# Editing a nanobody against Mytilus RidA

The target was RidA from Mytilus, and the sequence used may represent a single domain of the protein.

Target sequence: MRSVLAVLILACTVQANNHYQSRKSKTPWWRHKPPCIPVTKRIIETDKAPIFNLPFSQAVLAGNTLYLSGQLGIDPVTLKLVPGGIIPETEQIFKNVGAVLEAAGGSMKDVVKVTAFLTDLTEYSSFNAVYMKFFPKKFPARSSCQVVAISQGAQLEIDVIAVIDKC

The site was a cluster of loops, mixing hydrophobic residues with polar and charged ones. The binder was a 116-residue nanobody (VHH), numbered here sequentially rather than by an antibody scheme.

Starting design: EVQLVESGGGLVQAGGSLGLSCSASGLTVSIFINGWYRQAPGKQREFVARIYNSGRLFYADTVKGRFTISRDNAKNTVYLQMNSLKPEDTAVYYCSSLFGFGDEYWGQGTLVTVSS

This is the structural model for those sequences.
């Protein structure tokens, strides 16, 4: 009587153990190589923003993250800095940023990070007044600082990161 | 010393054609952004056409389909072929050469007059 009961108990435990093992990987998690998931990289270019013969792209789309090169208040047709200082430069910068975003399938709402380089921080409130026209709510993260100089004698340069959803 | 010298300007009737040349010395056109601009009397200088070092072409909307910019690297020369000319195309035409954010070099200009 005891030997038959012991065999039945052992058979149940073996059966349950086999079921458990068949549902789980035998390979420990620390032996799995991380998958090499390739990230698609696409160069973004548009003639609606300034194009130069310099060793950088207007933007690079890596997966769904768009990295824009720093933008100046340069007219894409003349390739010259717009006159009139920080206010018209800010407006032209965000026209250029908007054009690059559009070429990548995004818009200003997809901007998650802004870095602003100014040559004169006494212009900060004038810059912010124009900035808020392009980012009226749900502000991106932002860093800003004063620098010694910017190309073409510009008063402002803006670096942007965006996340572009497929939907 | 950089010099850009335009040639080929003149008088032409509406609907006609004219070819402009820009001969460069002191720079190599193949590594520059080369362009054509024009200035009509009493107006601001305006962009016409551009050829990049990569060979990429860019045209003002007002000339697209009528004008063709090209470059001969062996002759160090940039060209503007102007077809289907209109009286509105009357201007002094300037060639330019630009590298990066550096200074832009300009020719002296050549007058194009399109009679109706």
């Amino acid at each position: 009587m005891r030997s038959v009961l012991a065999v039945l108990i052992l058979a149940c435990t073996v059966q349950a153990n086999n079921h458990y093992q068949s549902r789980k990987s035998k390979t420990p998690w620390w032996r799995h190589k991380p998958p090499c998931i390739p990230v698609t990289k696409r160069i973004i270019e548009t003639d609606k923003a300034p194009i130069f013969n310099l060793p950088f792209s207007q933007a690079v789309l890596a997966g769904n993250t768009l990295y824009l090169s720093g933008q100046l208040g340069i007219d894409p047709v003349t390739l010259k800095l717009v006159p009139g200082g920080i206010i018209p430069e800010t407006e032209q910068i965000f026209k250029n940023v908007g054009a690059v975003l559009e070429a990548a399938g995004g818009s200003m709402k997809d901007v998650v990070k802004v870095t602003a380089f100014l040559t004169d921080l006494t212009e900060y409130s004038s810059f912010n007044a124009v900035y808020m026209k392009f980012f009226p709510k749900k502000f991106p993260a932002r860093s800003s600082c004063q620098v010694v100089a910017i190309s073409q004698g510009a008063q402002l340069e803006i670096d942007v990161i965006a996340v572009i959803d497929k939907c | 010393e950089v010099q850009l010298v335009e040639s080929g300007g003149g008088l032409v009737q509406a609907g006609g054609s004219l070819g402009l040349s820009c001969s460069a010395s002191g720079l190599t056109v193949s590594i520059f952004i080369n362009g054509w601009y024009r200035q009509a009397p009493g107006k601001q200088r305006e962009f016409v056409a551009r050829i990049y070092n990569s060979g990429r072409l860019f045209y003002a909307d007002t000339v697209k389909g009528r004008f063709t910019i090209s470059r001969d690297n062996a002759k160090n020369t940039v060209y503007l072929q102007m077809n289907s000319l209109k009286p509105e195309d009357t201007a002094v035409y300037y060639c330019s050469s630009l590298f990066g954010f550096g200074d832009e070099y300009w020719g002296q200009g050549t007058l194009v007059t399109v009679s109706s």

All structures and binding outcomes below were computed, and none was measured. Each trial edited the reference, meaning the best design so far, and was compared with it.

## Trial 1: Y52A+F101M

Binder Tyr52 in CDR2 lay against target Ile51 and hydrogen-bonded to its backbone. Binder Phe101 in CDR3 nestled among target Phe52, Leu54, Leu72, Ile74, Ser151 and Gln152. With Y52A+F101M, predicted binding fell sharply. No reliable complex emerged, perhaps because two aromatic contacts were removed at once.

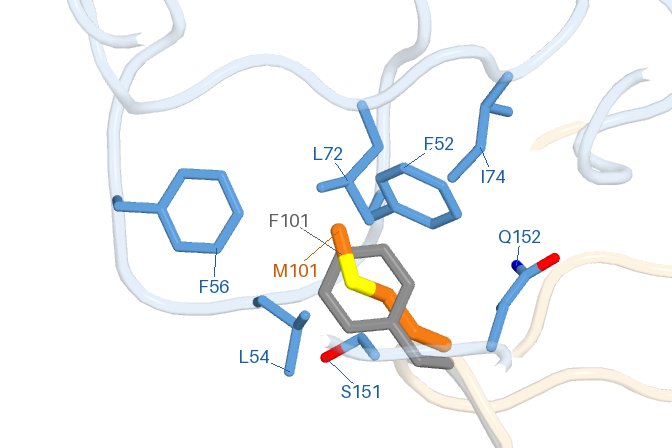
F101M near target Phe52, Leu54 and Ile74, with the old side chain gray, the new one orange and target residues blue. Only one of the repeated predictions is pictured each time, with dashes for its possible hydrogen bonds; only those that persist from model to model count as bonds in the text.

## Trial 2: I33Q+G100S

Binder Ile33 in CDR1 touched target Phe52 and Asn53, and the backbone of binder Gly100 hydrogen-bonded to that asparagine. The pair merited a look because it severely impaired predicted binding. The binder found no dependable placement. Glutamine may have suited the aromatic neighbor poorly, or serine may have crowded the CDR3 backbone.

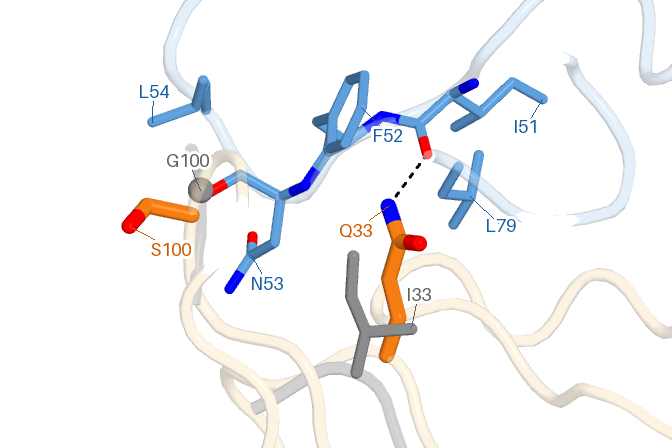
I33Q and G100S beside target Phe52, Asn53 and Leu54.

## Trial 3: R50P+F101V

Binder Arg50 in CDR2 hydrogen-bonded to the backbone of target Val77 and leaned on target Leu79, while binder Phe101 occupied its largely hydrophobic pocket. With R50P+F101V, the binder was expected to bind far less avidly. Its position was unresolved. Proline cannot donate arginine's hydrogen bond and valine has little reach, so either could have contributed.

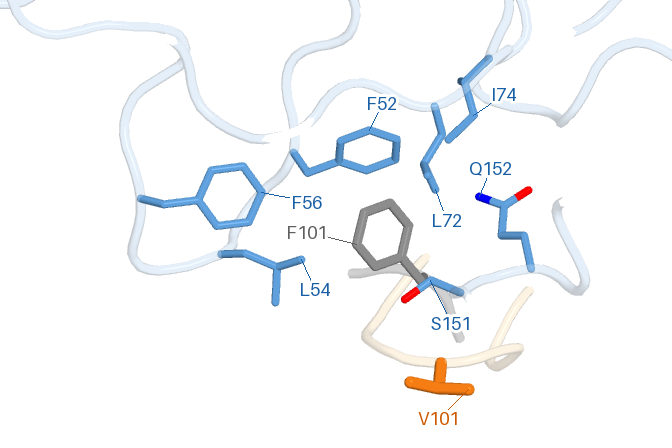
F101V near target Phe52, Leu54 and Ile74, with the variant laid onto the earlier design's pose.

## Trial 4: N53H+F99W

Binder Asn53 in CDR2 only grazed the target's own Asn53, against which binder Phe99 rested. The variant's predicted binding was stronger than the reference's. Both His53 and Trp99 packed against target Asn53, although binder Tyr52 lost its hydrogen bond and binder Phe101 lost contact with target Leu72. Rings with polar nitrogens may have suited the target's amide. Both edits were carried forward.

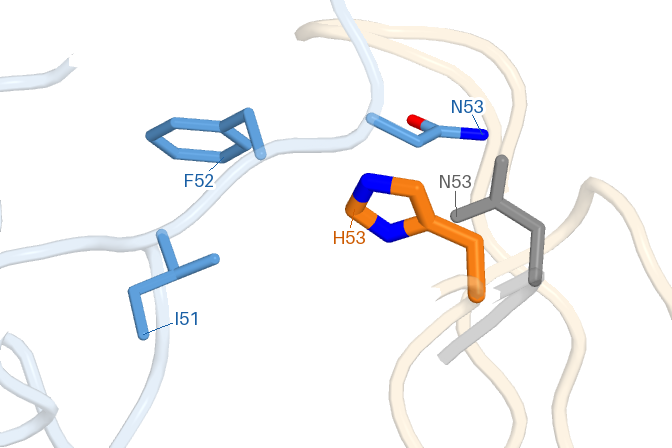
N53H beside target Ile51, Phe52 and Asn53.

## Trial 5: R50T+F101Y

Binder Arg50 reached target Val77 and Leu79, and binder Phe101 contacted target Phe52, Leu54, Ile74, Ser151 and Gln152. Under these edits, computed binding dropped steeply. No trustworthy pose remained. Threonine was probably too short to replace arginine, though this trial alone could not separate that from the added hydroxyl at binder position 101.

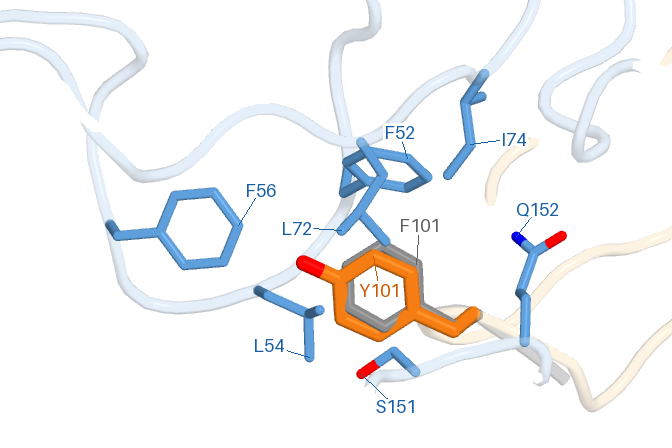
F101Y among target Phe52, Leu54, Ile74 and Gln152.

## Trial 6: L98T+G100S

Binder Leu98 in CDR3 lay against target Phe52 and Leu79, and binder Gly100 made its backbone bond to target Asn53. The combination was notable for greatly weakening modelled binding. The complex could not be placed with confidence. G100S had now accompanied this result twice, but replacing leucine with a smaller, polar residue was also a plausible cause.

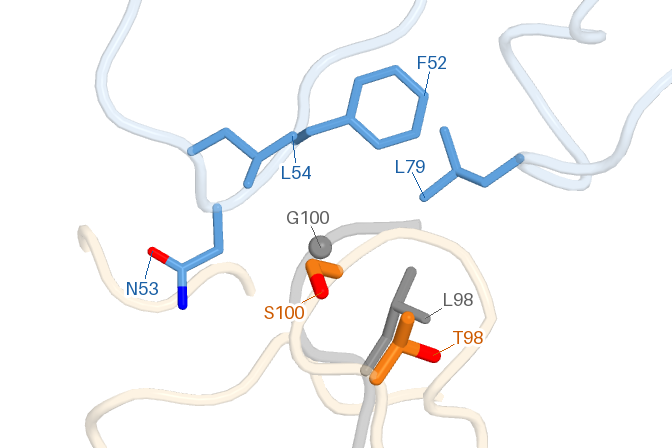
G100S and L98T near target Phe52, Asn53 and Leu79.

## Trial 7: F58D+F101M

Binder Phe58 in CDR2 covered target Asp47 and Val77, while binder Phe101 sat in the pocket. The edited binder was predicted to hold the target much less tightly. Asp58 came close to target Asp47, suggesting charge repulsion. Met101 gained a backbone hydrogen bond with target Gln152 but no longer reached target Ile74, and binder Arg56 stopped packing against target Glu45.

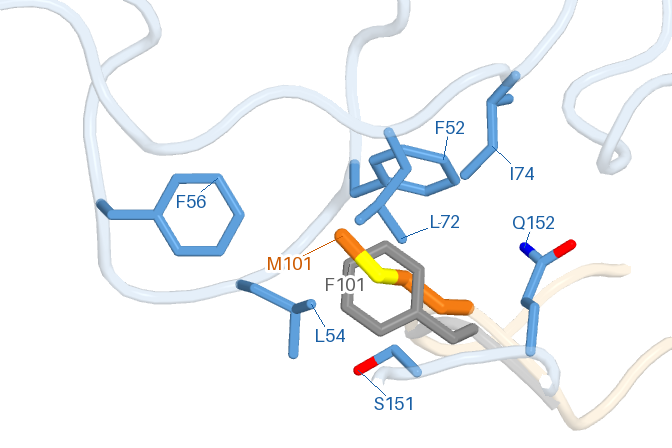
F101M near target Phe52, Leu54, Ser151 and Gln152.

## Trial 8: F58L+F101Y

The same binder residues were edited: Phe58, over target Asp47 and Val77, and Phe101, in the pocket. This variant's computed binding exceeded that of the reference. Leu58 kept contact with target Asp47 without adding charge. Tyr101 retained the pocket contacts, reached target Leu72 and made a backbone hydrogen bond with target Gln152.

Tyrosine could evidently fit, which pointed to R50T as the likelier problem in trial 5. Both edits entered the reference, their separate contributions unknown.

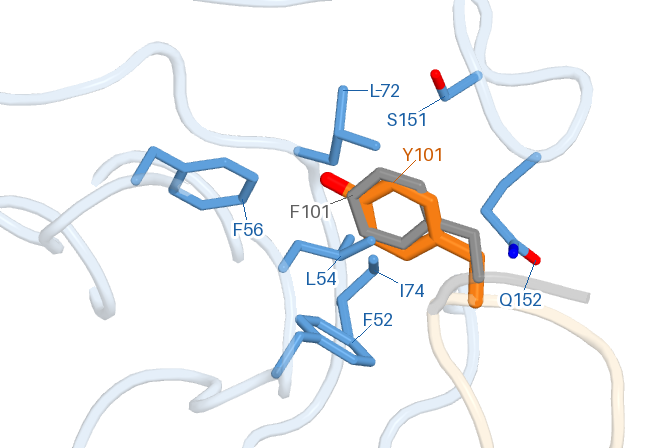
F101Y among target Phe52, Leu54, Leu72, Ile74 and Gln152.

## Trial 9: H53N+Y101D

Binder His53 rested on target Asn53, and binder Tyr101 spanned the pocket from target Phe52 to Gln152. Predicted binding went down a long way. The restored binder Asn53 hardly met the target. Asp101 hydrogen-bonded to target Ser151 but packed only against target Phe52. A small, charged group was probably a poor exchange for a ring among hydrophobic side chains.

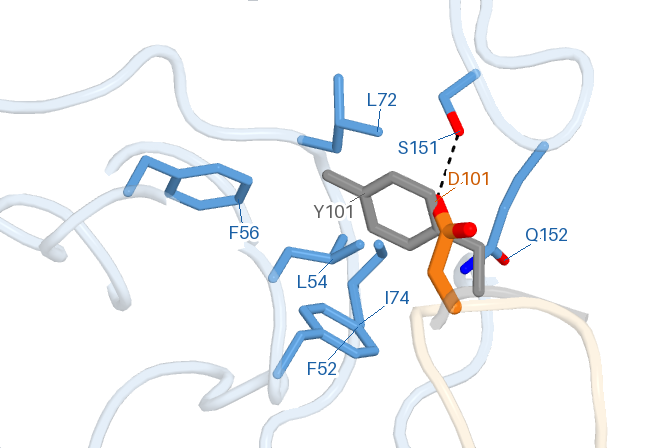
Y101D near target Phe52, Leu54 and Ser151.

## Trial 10: W99T+G100M+Y101W

Binder Trp99 and Gly100 engaged target Asn53, through packing and a backbone bond respectively, and binder Tyr101 filled the pocket. The triple edit drew attention for badly impairing predicted binding. No credible arrangement was found. Changing consecutive residues may have reshaped CDR3, and no single edit could be blamed.

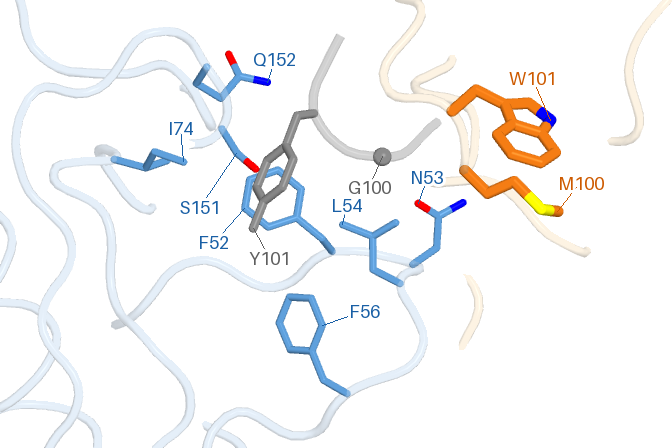
Y101W and G100M near target Phe52, Asn53 and Leu54, with the variant laid onto the earlier design's pose.

## Trial 11: L57T+W99L

Binder Leu57 in CDR2 just brushed target Asp47, and binder Trp99 lay against target Asn53. With L57T+W99L, the binder was expected to bind much less avidly. Thr57 made no consistent contact, while Leu99 formed a backbone-to-backbone hydrogen bond with target Asn53. That asparagine lost its packing with binder Ile33 and its bond to binder Gly100, and binder Arg56 no longer packed against target Glu45. These scattered losses suggested a shift across the interface.

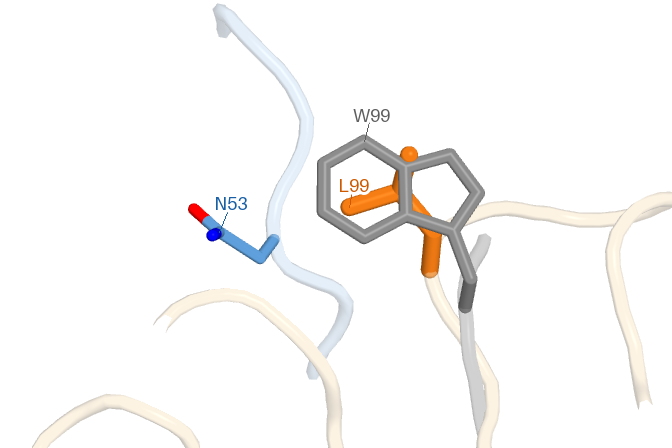
W99L beside target Asn53.

## Trial 12: I31L+L98A

The backbone of binder Ile31 in CDR1 hydrogen-bonded to target Asn53, and binder Leu98 touched target Leu79. Modelled binding for this variant was far weaker than for the reference. Leu31 preserved the backbone bond, whereas Ala98 left target Leu79 and only skimmed target Asn53. Lost hydrophobic contact at binder position 98 was the likelier explanation, consistent with the earlier threonine variant.

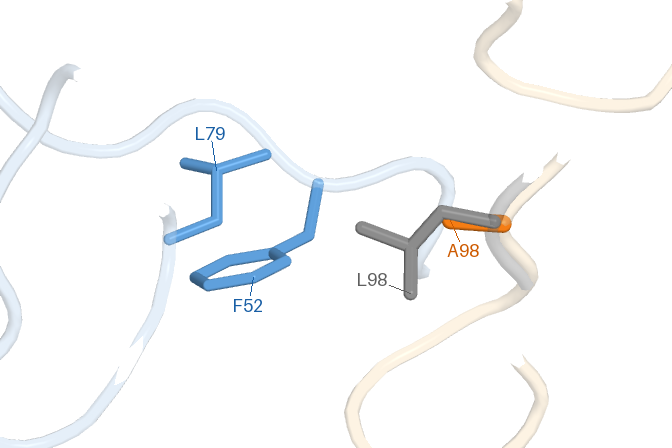
L98A near target Phe52 and Leu79.

## Trial 13: F32Y+H53D+Y101M

Binder Phe32 in CDR1 grazed target Asn53, binder His53 packed against it, and binder Tyr101 occupied the pocket. Computed binding went down. Tyr32 remained marginal, and Asp53 still packed against target Asn53. Met101 kept target Phe52, Leu54 and Gln152, including the backbone bond, but lost Leu72, Ile74 and Ser151. It probably filled the pocket less fully than a ring.

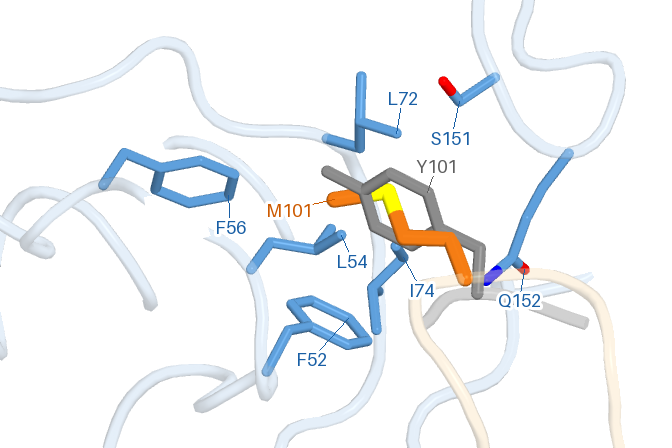
Y101M near target Phe52, Leu54, Ile74 and Gln152.

## Trial 14: I31V+R50A+Y101W

Binder Ile31 bonded through its backbone to target Asn53, binder Arg50 engaged target Val77 and Leu79, and binder Tyr101 lay in the pocket. The set was of interest because it greatly reduced predicted binding. As with every Arg50 replacement, no convincing pose emerged. Tryptophan may also have been too bulky for the pocket.

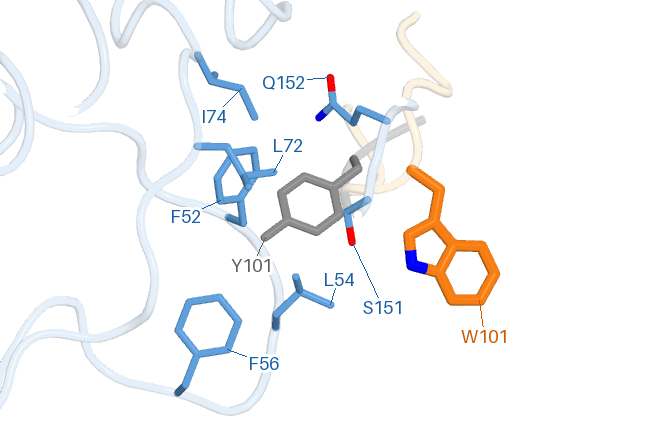
Y101W near target Phe52, Leu54, Leu72 and Ile74.

## Trial 15: W99L+Y101M

Binder Trp99 rested against target Asn53, next to the pocket holding binder Tyr101. With both replaced, the binder was predicted to bind less avidly. Leu99 scarcely touched target Asn53, Met101 packed only against target Phe52 and Leu54, and binder Leu58 lost target Asp47. The flexible side chains seemed to cover less surface than the rings. The drop was milder than in trial 11, hinting that L57T had mattered there.

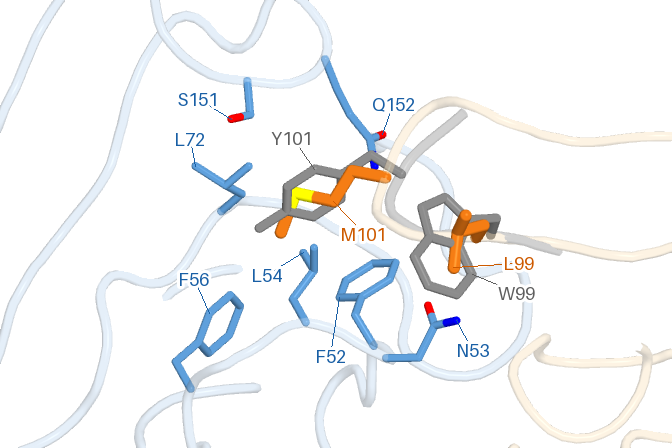
Y101M and W99L near target Phe52, Asn53 and Leu54.

## Trial 16: S54R+G102K+D103E

Binder Ser54 in CDR2 lightly touched target Glu45. In CDR3, binder Gly102 brushed target Gln152, and binder Asp103 had no lasting contact. The variant's predicted binding was stronger than the reference's. Arg54 formed a salt bridge with target Glu45, while Lys102 stayed marginal and Glu103 made no stable contact. Binder Tyr101 lost target Ser151 and its backbone bond to target Gln152. The new charge pair was the most apparent explanation, though it was not tested alone. All three edits were kept.

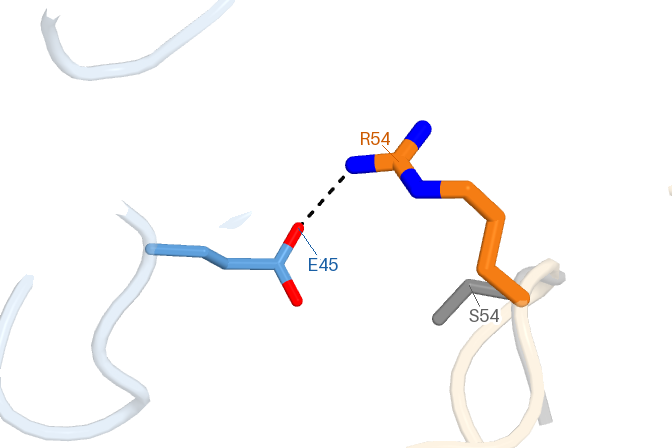
S54R beside target Glu45.

## The resulting design

The best design came from trial 16 and carried N53H+S54R+F58L+F99W+F101Y+G102K+D103E. Its interface was modelled with confidence, and its predicted binding was far better than the starting design's.

Final design: EVQLVESGGGLVQAGGSLGLSCSASGLTVSIFINGWYRQAPGKQREFVARIYHRGRLLYADTVKGRFTISRDNAKNTVYLQMNSLKPEDTAVYYCSSLWGYKEEYWGQGTLVTVSS

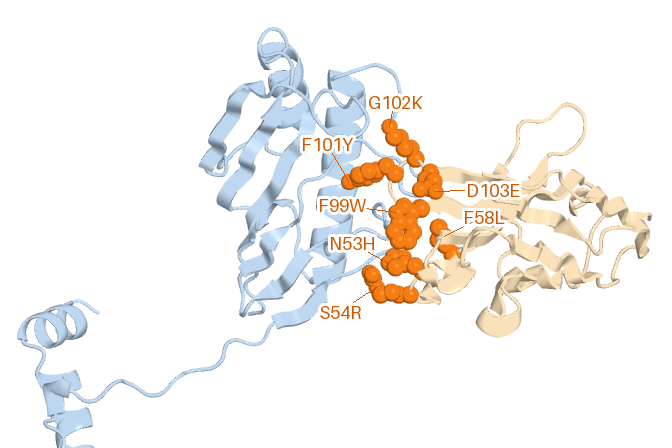
The whole final complex, with the target pale blue, the binder pale orange and side chains that differ from the start as orange spheres.

## What this target wants from a binder

The predictions favored a tyrosine or phenylalanine ring at binder position 101, against target Phe52, Leu54, Ile74 and Gln152. Around target Asn53, they favored packing from binder Ile33, His53 and Trp99, with backbone hydrogen bonds from Ile31 and Gly100. Long side chains suited the neighboring loop: binder Arg50 bonded to the backbone of target Pro76 and Val77, and joined binder Leu98 against target Leu79. Binder Phe47 and Tyr52 covered target Val77 and Ile51, respectively.

At the edges, the predictions favored complementary charges, with binder Arg54 and Arg56 facing target Glu45 and binder Glu104 facing target Lys80. Uncharged leucine suited binder position 58, beside target Asp47.

Since every trial combined edits, the cautions were inferences. The predictions argued against replacing binder Arg50 or Gly100, shrinking Leu98 or Trp99, placing an acid at position 58, and putting a non-aromatic residue or bulky tryptophan at position 101.